# Reshaping a nanobody against ribosomal protein L7Ae

Our target was the 50S ribosomal protein L7Ae from Candidatus Lokiarchaeota.

Target sequence: MSYVDYDVPDALKNKVLDFVKNTVKKNGRIKKGMNECTKSIERSKAKLVVIASDISPAEIVMHLPPIAQEKKIPYVFVNTKAELGKAAEIHTPCSALAILEFDKSIEADFKEILKQTSNLRK

Starting nanobody, numbered sequentially along the chain: QVQLQESGGGLVQAGGSLRLSCAASGGTSSLSLMGWFRQAPGKEREFVAASYRNSVYRYYADSVRGRFTISRDNAKNTVYLEMNSLKPEDTAVYYCAAPRRAVPGLLRPEAYDFWGQGTQVTVSS

Predicted complex (target, then binder):
């Protein structure tokens, strides 16, 4: 049972990974890992949820798209937990993360990501 | 306290149809995820289907995909399981379930906090 419910072009995946990296670099706030991501969605604190596409079993993260949808929180897929962990500057793979706060200097990038994800999920 | 009550079980011939209902009452009435599990004699309780309150997502076990349909009436806090093309292997006690909060592992019974008493479905060959 696949949890990846829309196709994300490689260019957008790279833009998302860069946004995660820049959020960390500019002292933004992210919550890393499936459990913290889940809590951030439920509490309506997440502005964007990033989910790796290579999680097995899918049961680990398959609840994230529907709960994000219920809270009207955007979510997007990247290729691997390894590259997501690297973008978040942690030493371990990252199955999912939530971006809560980011510097104004990257707000334009955030808005572009939201625009592209909105167009894809239609 | 949230309470779940199933109805609609019974005896049906193979190829037939049944519709199960599960009404939620008590406590805060806005359960997000509601689902169905079943338990055949001598087997562990297994996932059948689940639906979120305000999402288009419907989840089905592979064994029932294409034959069973889950739907919700949010105004009545009720979830339905429409079972078509029933087979003898669908014979089981069917349970309605809901978790207290959003959870990983929605295919596993351990993720669910509230359970109904169950309704028997028997499919004769």
């Amino acid at each position: 049972m696949s949890y990846v419910d829309y196709d994300v072009p490689d260019a957008l995946k790279n833009k998302v990974l860069d946004f995660v990296k820049n959020t960390v670099k500019k002292n933004g706030r992210i919550k890393k890992g499936m459990n913290e991501c889940t809590k951030s969605i439920e509490r309506s604190k997440a502005k964007l949820v990033v989910i790796a596409s290579d999680i097995s079993p899918a049961e680990i993260v398959m609840h994230l798209p529907p709960i994000a949808q219920e809270k009207k929180i955007p979510y997007v897929f990247v290729n691997t937990k390894a590259e997501l962990g690297k973008a978040a500057e942690i030493h371990t793979p990252c199955s999912a993360l939530a971006i809560l706060e980011f510097d104004k200097s990257i707000e334009a990038d955030f808005k572009e990501i939201l625009k592209q994800t909105s167009n894809l999920r239609k | 306290q949230v309470q779940l009550q199933e109805s609609g079980g019974g005896l049906v011939q193979a190829g037939g149809s049944l519709r199960l209902s599960c009404a939620a009452s008590g406590g805060t009435s806005s359960l997000s995820l509601m689902g169905w599990f079943r338990q055949a004699p001598g087997k562990e309780r297994e996932f059948v289907a689940a639906s979120y309150r305000n999402s288009v997502y419907r989840y089905y076990a592979d064994s029932v995909r294409g034959r069973f349909t889950i739907s919700r009436d949010n105004a009545k806090n009720t979830v339905y399981l429409e079972m078509n093309s029933l087979k003898p292997e669908d014979t089981a006690v069917y349970y309605c379930a809901a978790p207290r909060r959003a959870v990983p592992g929605l295919l596993r019974p351990e993720a669910y906090d509230f359970w109904g008493q169950g309704t028997q479905v028997t499919v004769s060959s």

Every structure and binding effect here was predicted by computer, not measured.

## Y52V/S55G/L107V

We began with Y52V/S55G/L107V. In the binder's CDR2, Y52 lay against target P66, I67 and E70, while S55 touched target P66 and hydrogen-bonded to Q69. In CDR3, L107 rested on target E59.

Put simply, the swaps were predicted to loosen the binder's grip. No reliable pose emerged. Shrinking all three side chains may have removed too much contact surface, and the starting design remained our baseline.

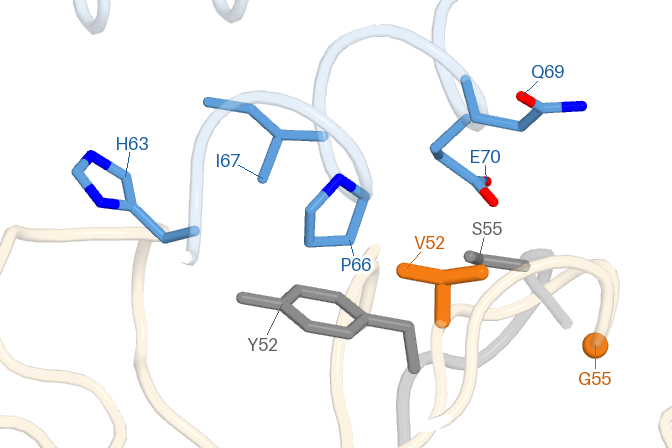
Y52V and S55G near target P66, Q69 and E70, with old side chains gray, new ones orange and target residues blue. Dashes in these pictures mark polar contacts in a single prediction; only those that persist from model to model count as bonds in the text.

## P104G

Next came P104G, replacing a CDR3 proline that sat against target M34 and H63.

This variant was expected to bind about as well as the baseline, which stayed. The glycine only grazed target E59, I60 and H63. Binder R108 lost its salt bridge to target E59, while binder L107 reached target M1, perhaps in compensation.

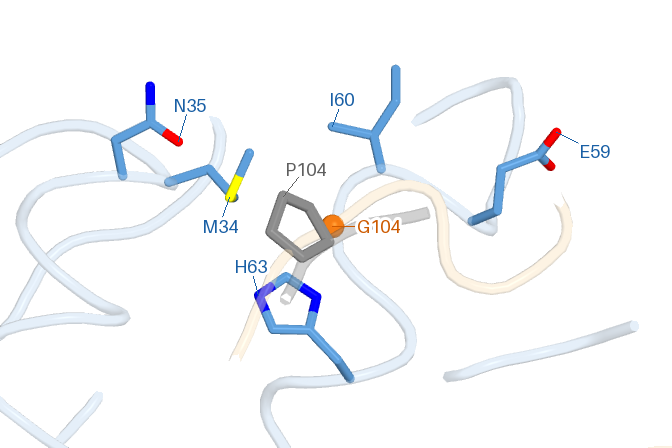
P104G beside target M34, I60 and H63.

## S55T/Y57W/L107Y

This step enlarged S55, Y57 and L107. In CDR2, S55 met target P66 and Q69, and Y57 covered target D5, P65, P66 and Q69, hydrogen-bonding to D5. L107 touched target E59.

The computed verdict was neutral, so we kept the baseline. T55 leaned on target Q69, W57 covered D5, P65 and P66, and Y107 spread across M1, E59 and M62. However, binder R53 and N54 lost their backbone hydrogen bonds to target E70, so gains and losses may have cancelled.

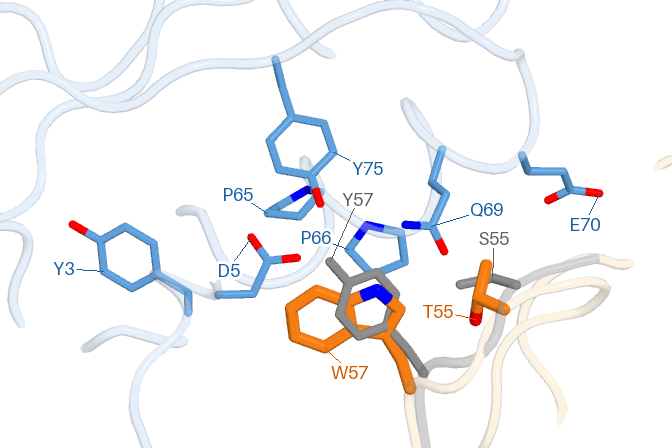
Y57W and S55T near target D5, P65, P66 and Q69.

## N54T/Y57R/L106N

In N54T/Y57R/L106N, the CDR2 asparagine had contacted target E70, partly through a backbone hydrogen bond. Y57 had covered the target patch from D5 to P65 and P66, and CDR3's L106 had rested on target M62.

This binder was modelled as looser than the baseline, and we dropped it. It had no dependable pose. Putting polar groups where a ring and a leucine had met nonpolar surface was a plausible cause.

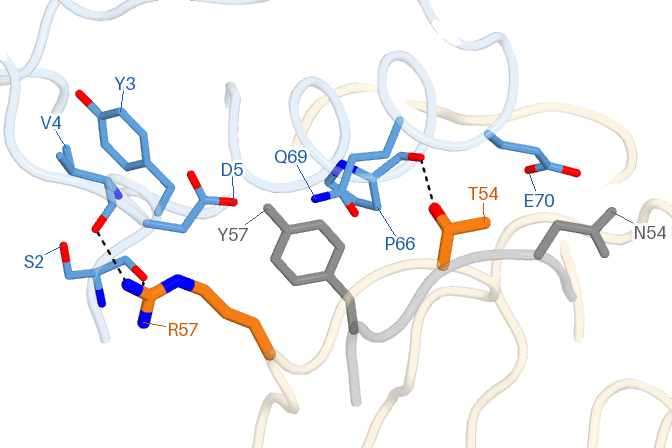
Y57R and N54T near target D5, P66 and E70.

## Y57F/R101E

Y57F removed the hydroxyl from the ring that hydrogen-bonded to target D5. R101E reversed the charge of a CDR3 residue that only brushed target E42.

The result was a large gain in predicted affinity, and this became the baseline. F57 still covered target D5, P65, P66 and Q69, while E101 made no lasting contact. Binder F47 and L107 picked up target M1 and binder S55 settled against target Q69, though binder A102 lost its backbone hydrogen bond to target E42. A purely nonpolar ring may have suited the prolines, but neither swap was tested alone.

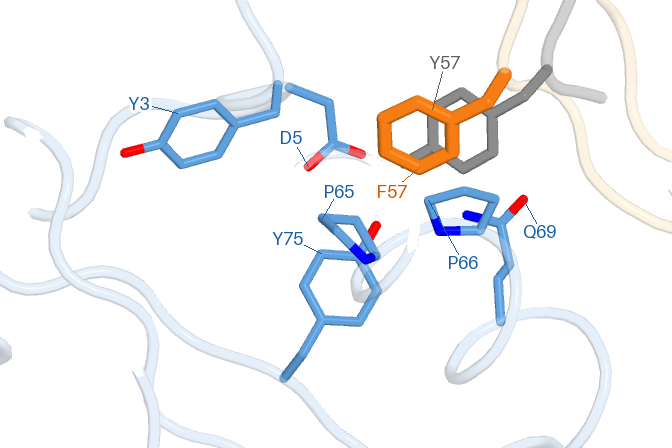
Y57F beside target D5, P65, P66 and Q69.

## Y59R/P104I

We then came to Y59R/P104I. CDR2's Y59 lay on target M1 and M62 and hydrogen-bonded to the M62 backbone. P104 touched target M34 and H63.

Introducing the pair lowered predicted binding sharply, and neither swap was kept. The model could not place the binder with confidence. A charge beside the methionines, or a branched side chain in the proline's place, could each have been responsible.

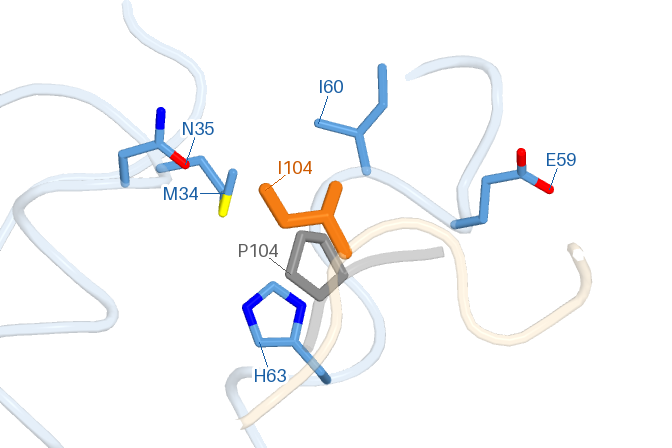
P104I near target M34, I60 and H63.

## L106A

L106A trimmed the CDR3 leucine that now contacted both M62 and H63 on the target.

In short, the binder was predicted to hold on far less tightly, and the leucine stayed. No trustworthy pose remained. This lone swap marked 106 as a sensitive position, probably because a methyl group covered too little of target M62.

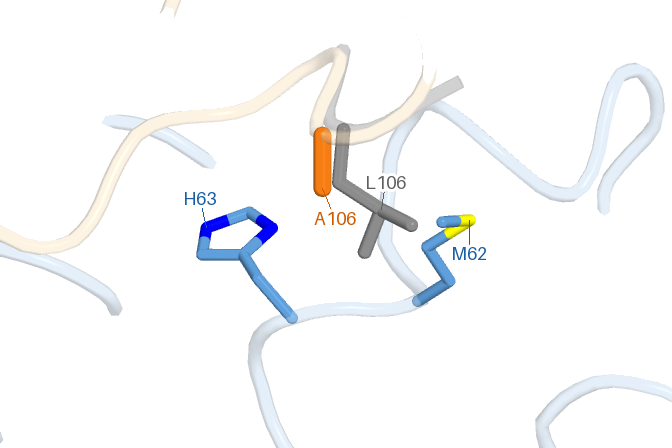
L106A beside target M62 and H63.

## G105R/L107M

Both swaps in G105R/L107M fell in CDR3. G105 had scarcely reached target E59, whereas L107 lay across target M1, E59 and M62.

The variant was predicted to bind less avidly than the baseline, so we set it aside. R105 hydrogen-bonded to target E59 backbone to backbone, without forming a salt bridge. M107 kept only target M62. Binder Y59 gained target P66, but binder F47 left target M1 and binder S55 stopped leaning on Q69. Losing the cover over M1 may have outweighed the new bond.

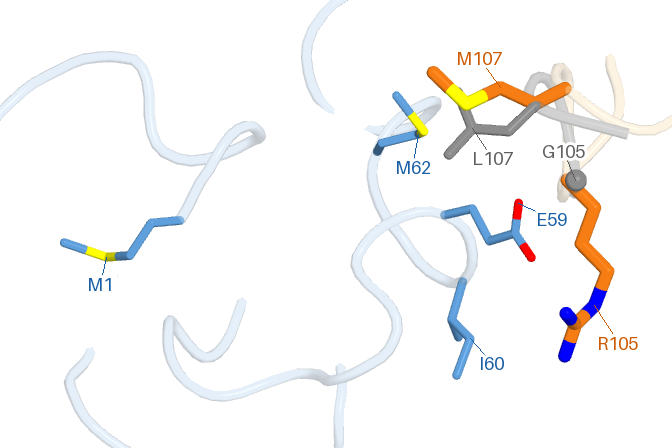
L107M and G105R near target M1, E59, I60 and M62.

## Y52H/P104V/L106N

Here Y52H altered the CDR2 ring on target P66 and E70. P104V and L106N altered the CDR3 residues on target M34 and M62 respectively, both of which also touched H63.

The predicted verdict was strongly unfavorable, with no convincing pose, and the baseline held. Given what alanine had done at 106, a polar asparagine there was a natural suspect, although the other swaps could have contributed.

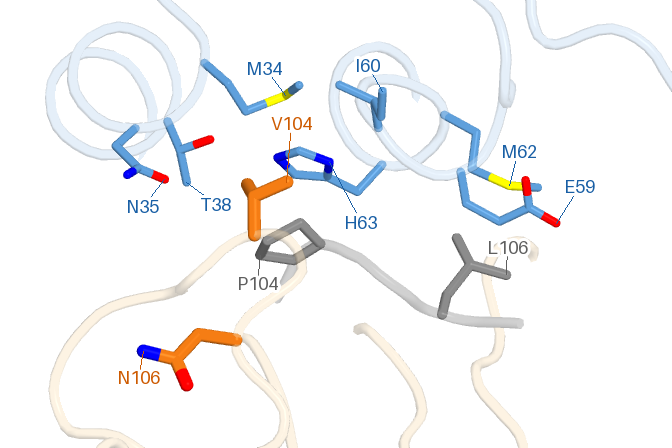
P104V and L106N near target M34, M62 and H63.

## S55K/F57V/R108K

This step combined S55K, F57V and R108K. S55 touched target P66 and hydrogen-bonded to Q69, F57 covered target D5, P65, P66 and Q69, and CDR3's R108 formed a salt bridge with target E59.

This binder was computed to be much looser, and we discarded it. No secure pose was found. Lysine preserved the charge at 108, so the lost ring at 57 or the long, charged side chain at 55 seemed likelier causes.

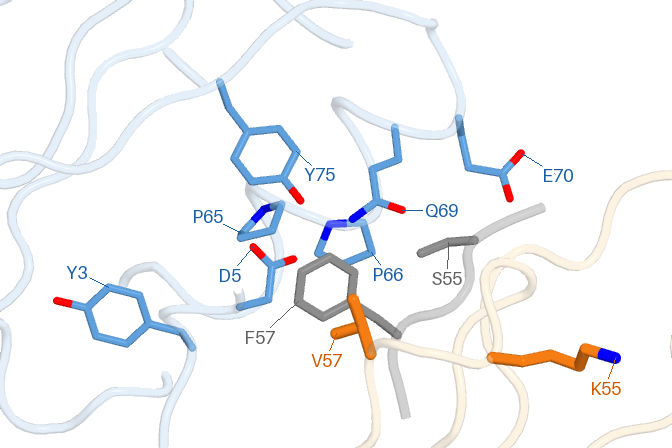
F57V and S55K near target P65, P66 and Q69.

## S55P/E101R/G105F

S55P replaced the serine on target P66 and Q69. E101R restored arginine where glutamate had made no stable contact, and G105F added a ring where glycine had just skimmed target E59.

This brought a gain in predicted affinity, and all three entered the baseline. P55 had no persistent contact and R101 only brushed target E42, but F105 lay on target E59 and I60 and bonded to the E59 backbone. Binder R53 gained a salt bridge to target E70, binder N54 shifted from E70 to Q69, and binder A102 regained its bond to E42. Binder F47 left target M1, and binder V56 lost its bond to Q69. The new ring offered the most direct explanation, though it was not isolated.

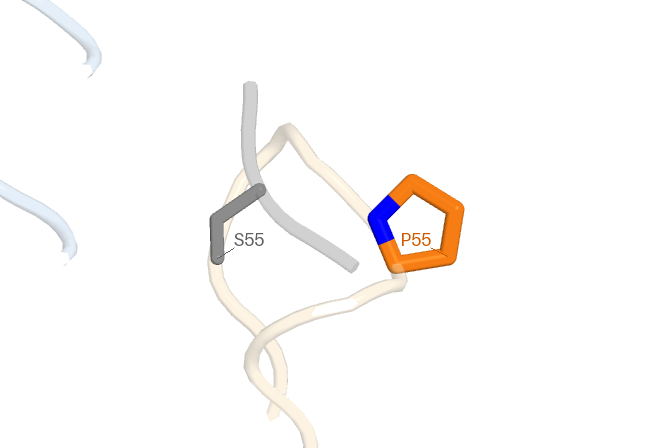
S55P, with the old binder superimposed on the new pose and no target residue near enough to draw.

## N54H/L107N

In N54H/L107N, the binder's asparagine had rested on target Q69, and its leucine on target M1 and E59.

Simply put, the binder was predicted to stick about as before, so the baseline stood. H54 kept target Q69 and N107 kept only E59. Binder R108 again lost its salt bridge to target E59 at no evident cost, suggesting that this charge pair was dispensable.

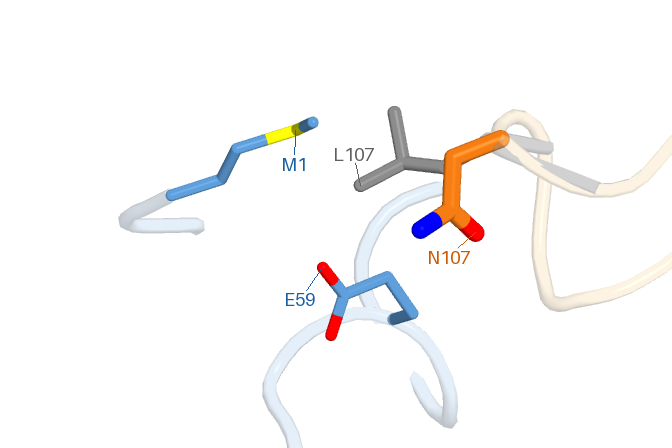
L107N beside target M1 and E59.

## P55S/P99A/F105G

Next, P55S and P99A replaced CDR2 and CDR3 prolines that had no regular contact with the target. F105G removed the ring from target E59 and I60.

This variant was expected to bind far less avidly, and it was not carried forward. S55 recovered target P66 and Q69, A99 stayed uninvolved, and G105 hardly reached E59. Binder R53 and A102 lost their bonds to target E70 and E42. This fitted an important role for F105, although the prolines may also have helped by shaping their loops.

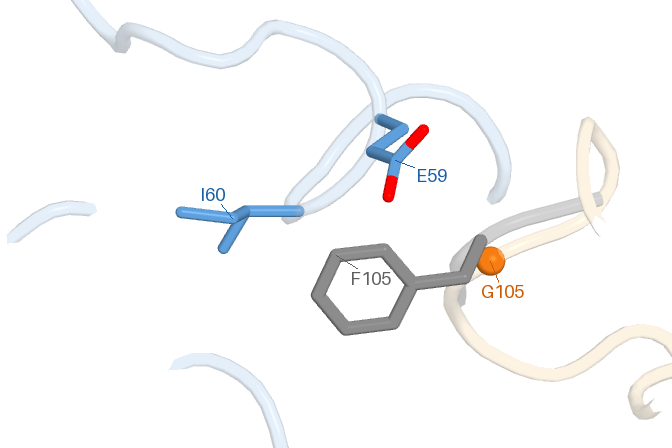
F105G beside target E59 and I60.

## L106K

L106K put a charged side chain in place of the leucine on target M62.

The binder was modelled as much looser than the baseline, which we retained. K106 found no steady partner. Binder F105 moved onto target M62, giving up I60 and its backbone bond to E59, and binder F57 lost target Q69. Apparently, lysine could not cover the methionine, and its neighbor was drawn out of place.

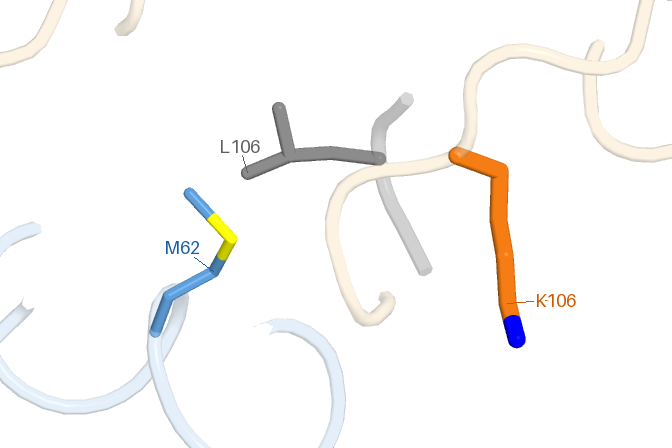
L106K beside target M62.

## P104Y

P104Y enlarged the CDR3 residue that now nestled against target M34, I60 and H63.

The swap gave a loss in predicted affinity, so proline stayed. Y104 kept target M34 and H63, reached T38 and hydrogen-bonded to N35, but no longer touched I60. The added contacts did not explain the loss. Since glycine had been tolerated in an earlier baseline, this site may simply have favored compact residues.

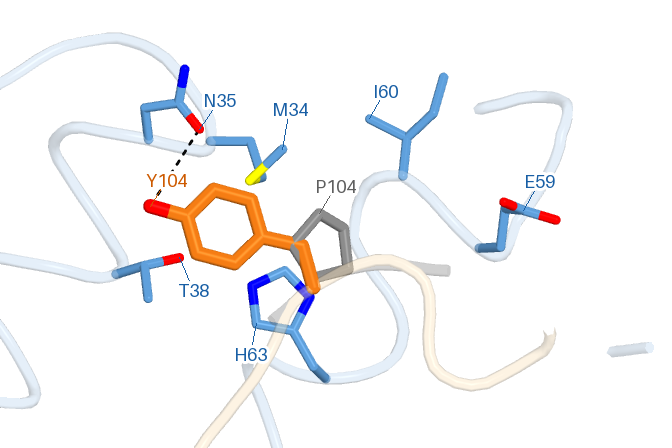
P104Y among target M34, N35, T38 and H63.

## N54D/F57K/F105H

With N54D/F57K/F105H, we replaced the binder asparagine on target Q69, the ring over target D5, P65, P66 and Q69, and the ring on target E59 and I60.

Introducing these greatly reduced predicted binding, and the baseline was unchanged. The pose was too uncertain to read. Both phenylalanines had become more polar, and aspartate added negative charge near target E70, so several causes were possible.

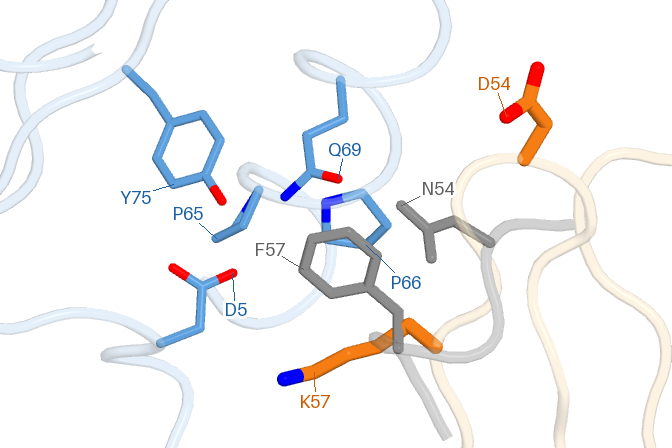
F57K and N54D near target D5, P66 and Q69.

## F57S/P104R/F105Y

F57S removed the ring from the target's P65 and P66 patch. P104R replaced the proline on target M34, I60 and H63, and F105Y added a hydroxyl to the ring on target E59 and I60.

In plain terms, the binder was predicted to stick much less tightly, and we passed over it. It had no credible pose. Every variant lacking an aromatic ring at 57 had likewise failed to settle into one, though always in company with other swaps.

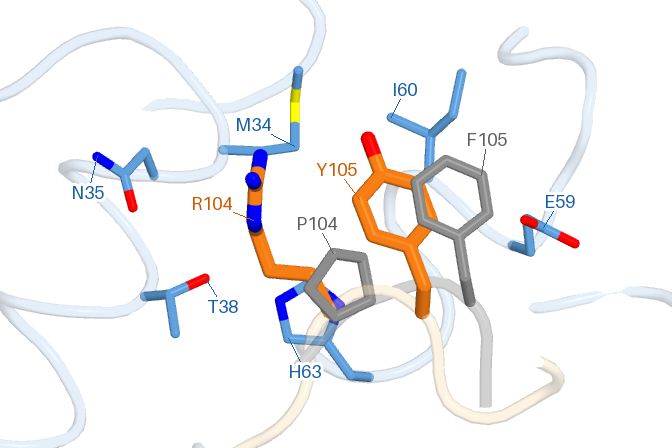
P104R and F105Y near target M34, E59, I60 and H63.

## L106P

L106P exchanged the CDR3 leucine on target M62 for proline.

This variant was predicted to bind more avidly, and it became the baseline. P106 kept target M62, and binder F105 extended to target P57. That came despite binder R53 losing its salt bridge to target E70, binder F57 leaving Q69, and binder A102 no longer pressing on E42. Unlike alanine or lysine, proline may have covered the methionine with a nonpolar ring while stiffening the loop.

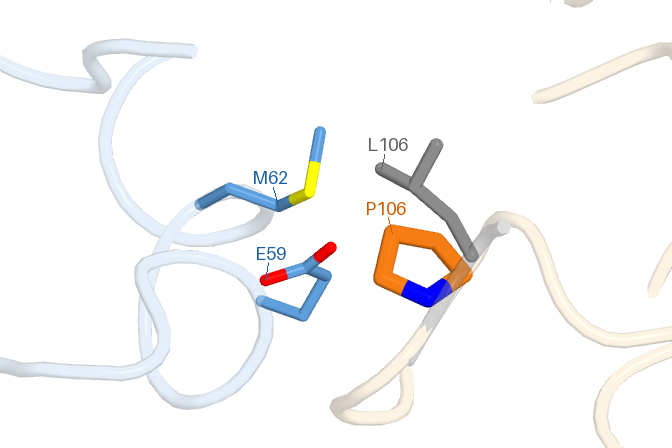
L106P beside target E59 and M62.

## What the target wanted

The best design overall carried S55P/Y57F/G105F/L106P. It had a confidently modelled interface and was predicted to bind far better than the starting nanobody.

Final sequence: QVQLQESGGGLVQAGGSLRLSCAASGGTSSLSLMGWFRQAPGKEREFVAASYRNPVFRYYADSVRGRFTISRDNAKNTVYLEMNSLKPEDTAVYYCAAPRRAVPFPLRPEAYDFWGQGTQVTVSS

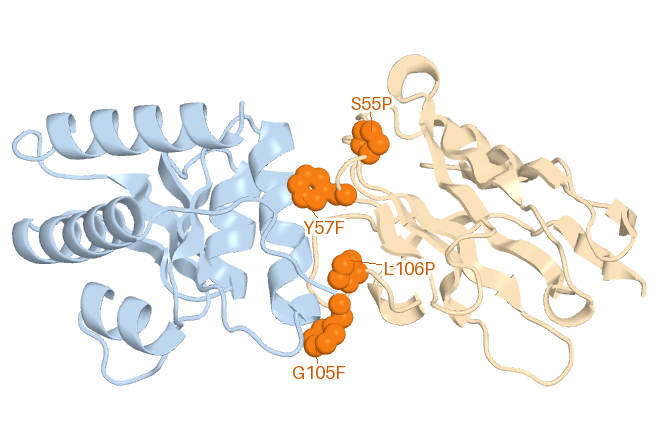
The final complex, with the target pale blue, the binder pale orange and the side chains changed from the start as orange spheres.

The predictions favored nonpolar cover over the target's prolines and methionines. In CDR2, that meant an aromatic ring at binder 57, phenylalanine in the best designs, over target P65 and P66, with binder Y52 on H63 and P66 and binder Y59 on M1 and M62. In CDR3, they favored a compact residue at 104 near target M34 and H63, phenylalanine at 105 across target P57, E59 and I60, and proline or, less so, leucine at 106 on target M62.

Hydrogen bonds completed the modelled interface: binder S32 to target E70, N54 to Q69, and the backbones of A102 and F105 to E42 and E59. Salt bridges appeared expendable, and binder 54 and 107 accepted some variation.

The clearest things to avoid, judging from the predictions for single swaps, were alanine or lysine at 106 and a bulky tyrosine at 104. Combined swaps also argued, less directly, against giving up the rings at 52, 57, 59 and 105.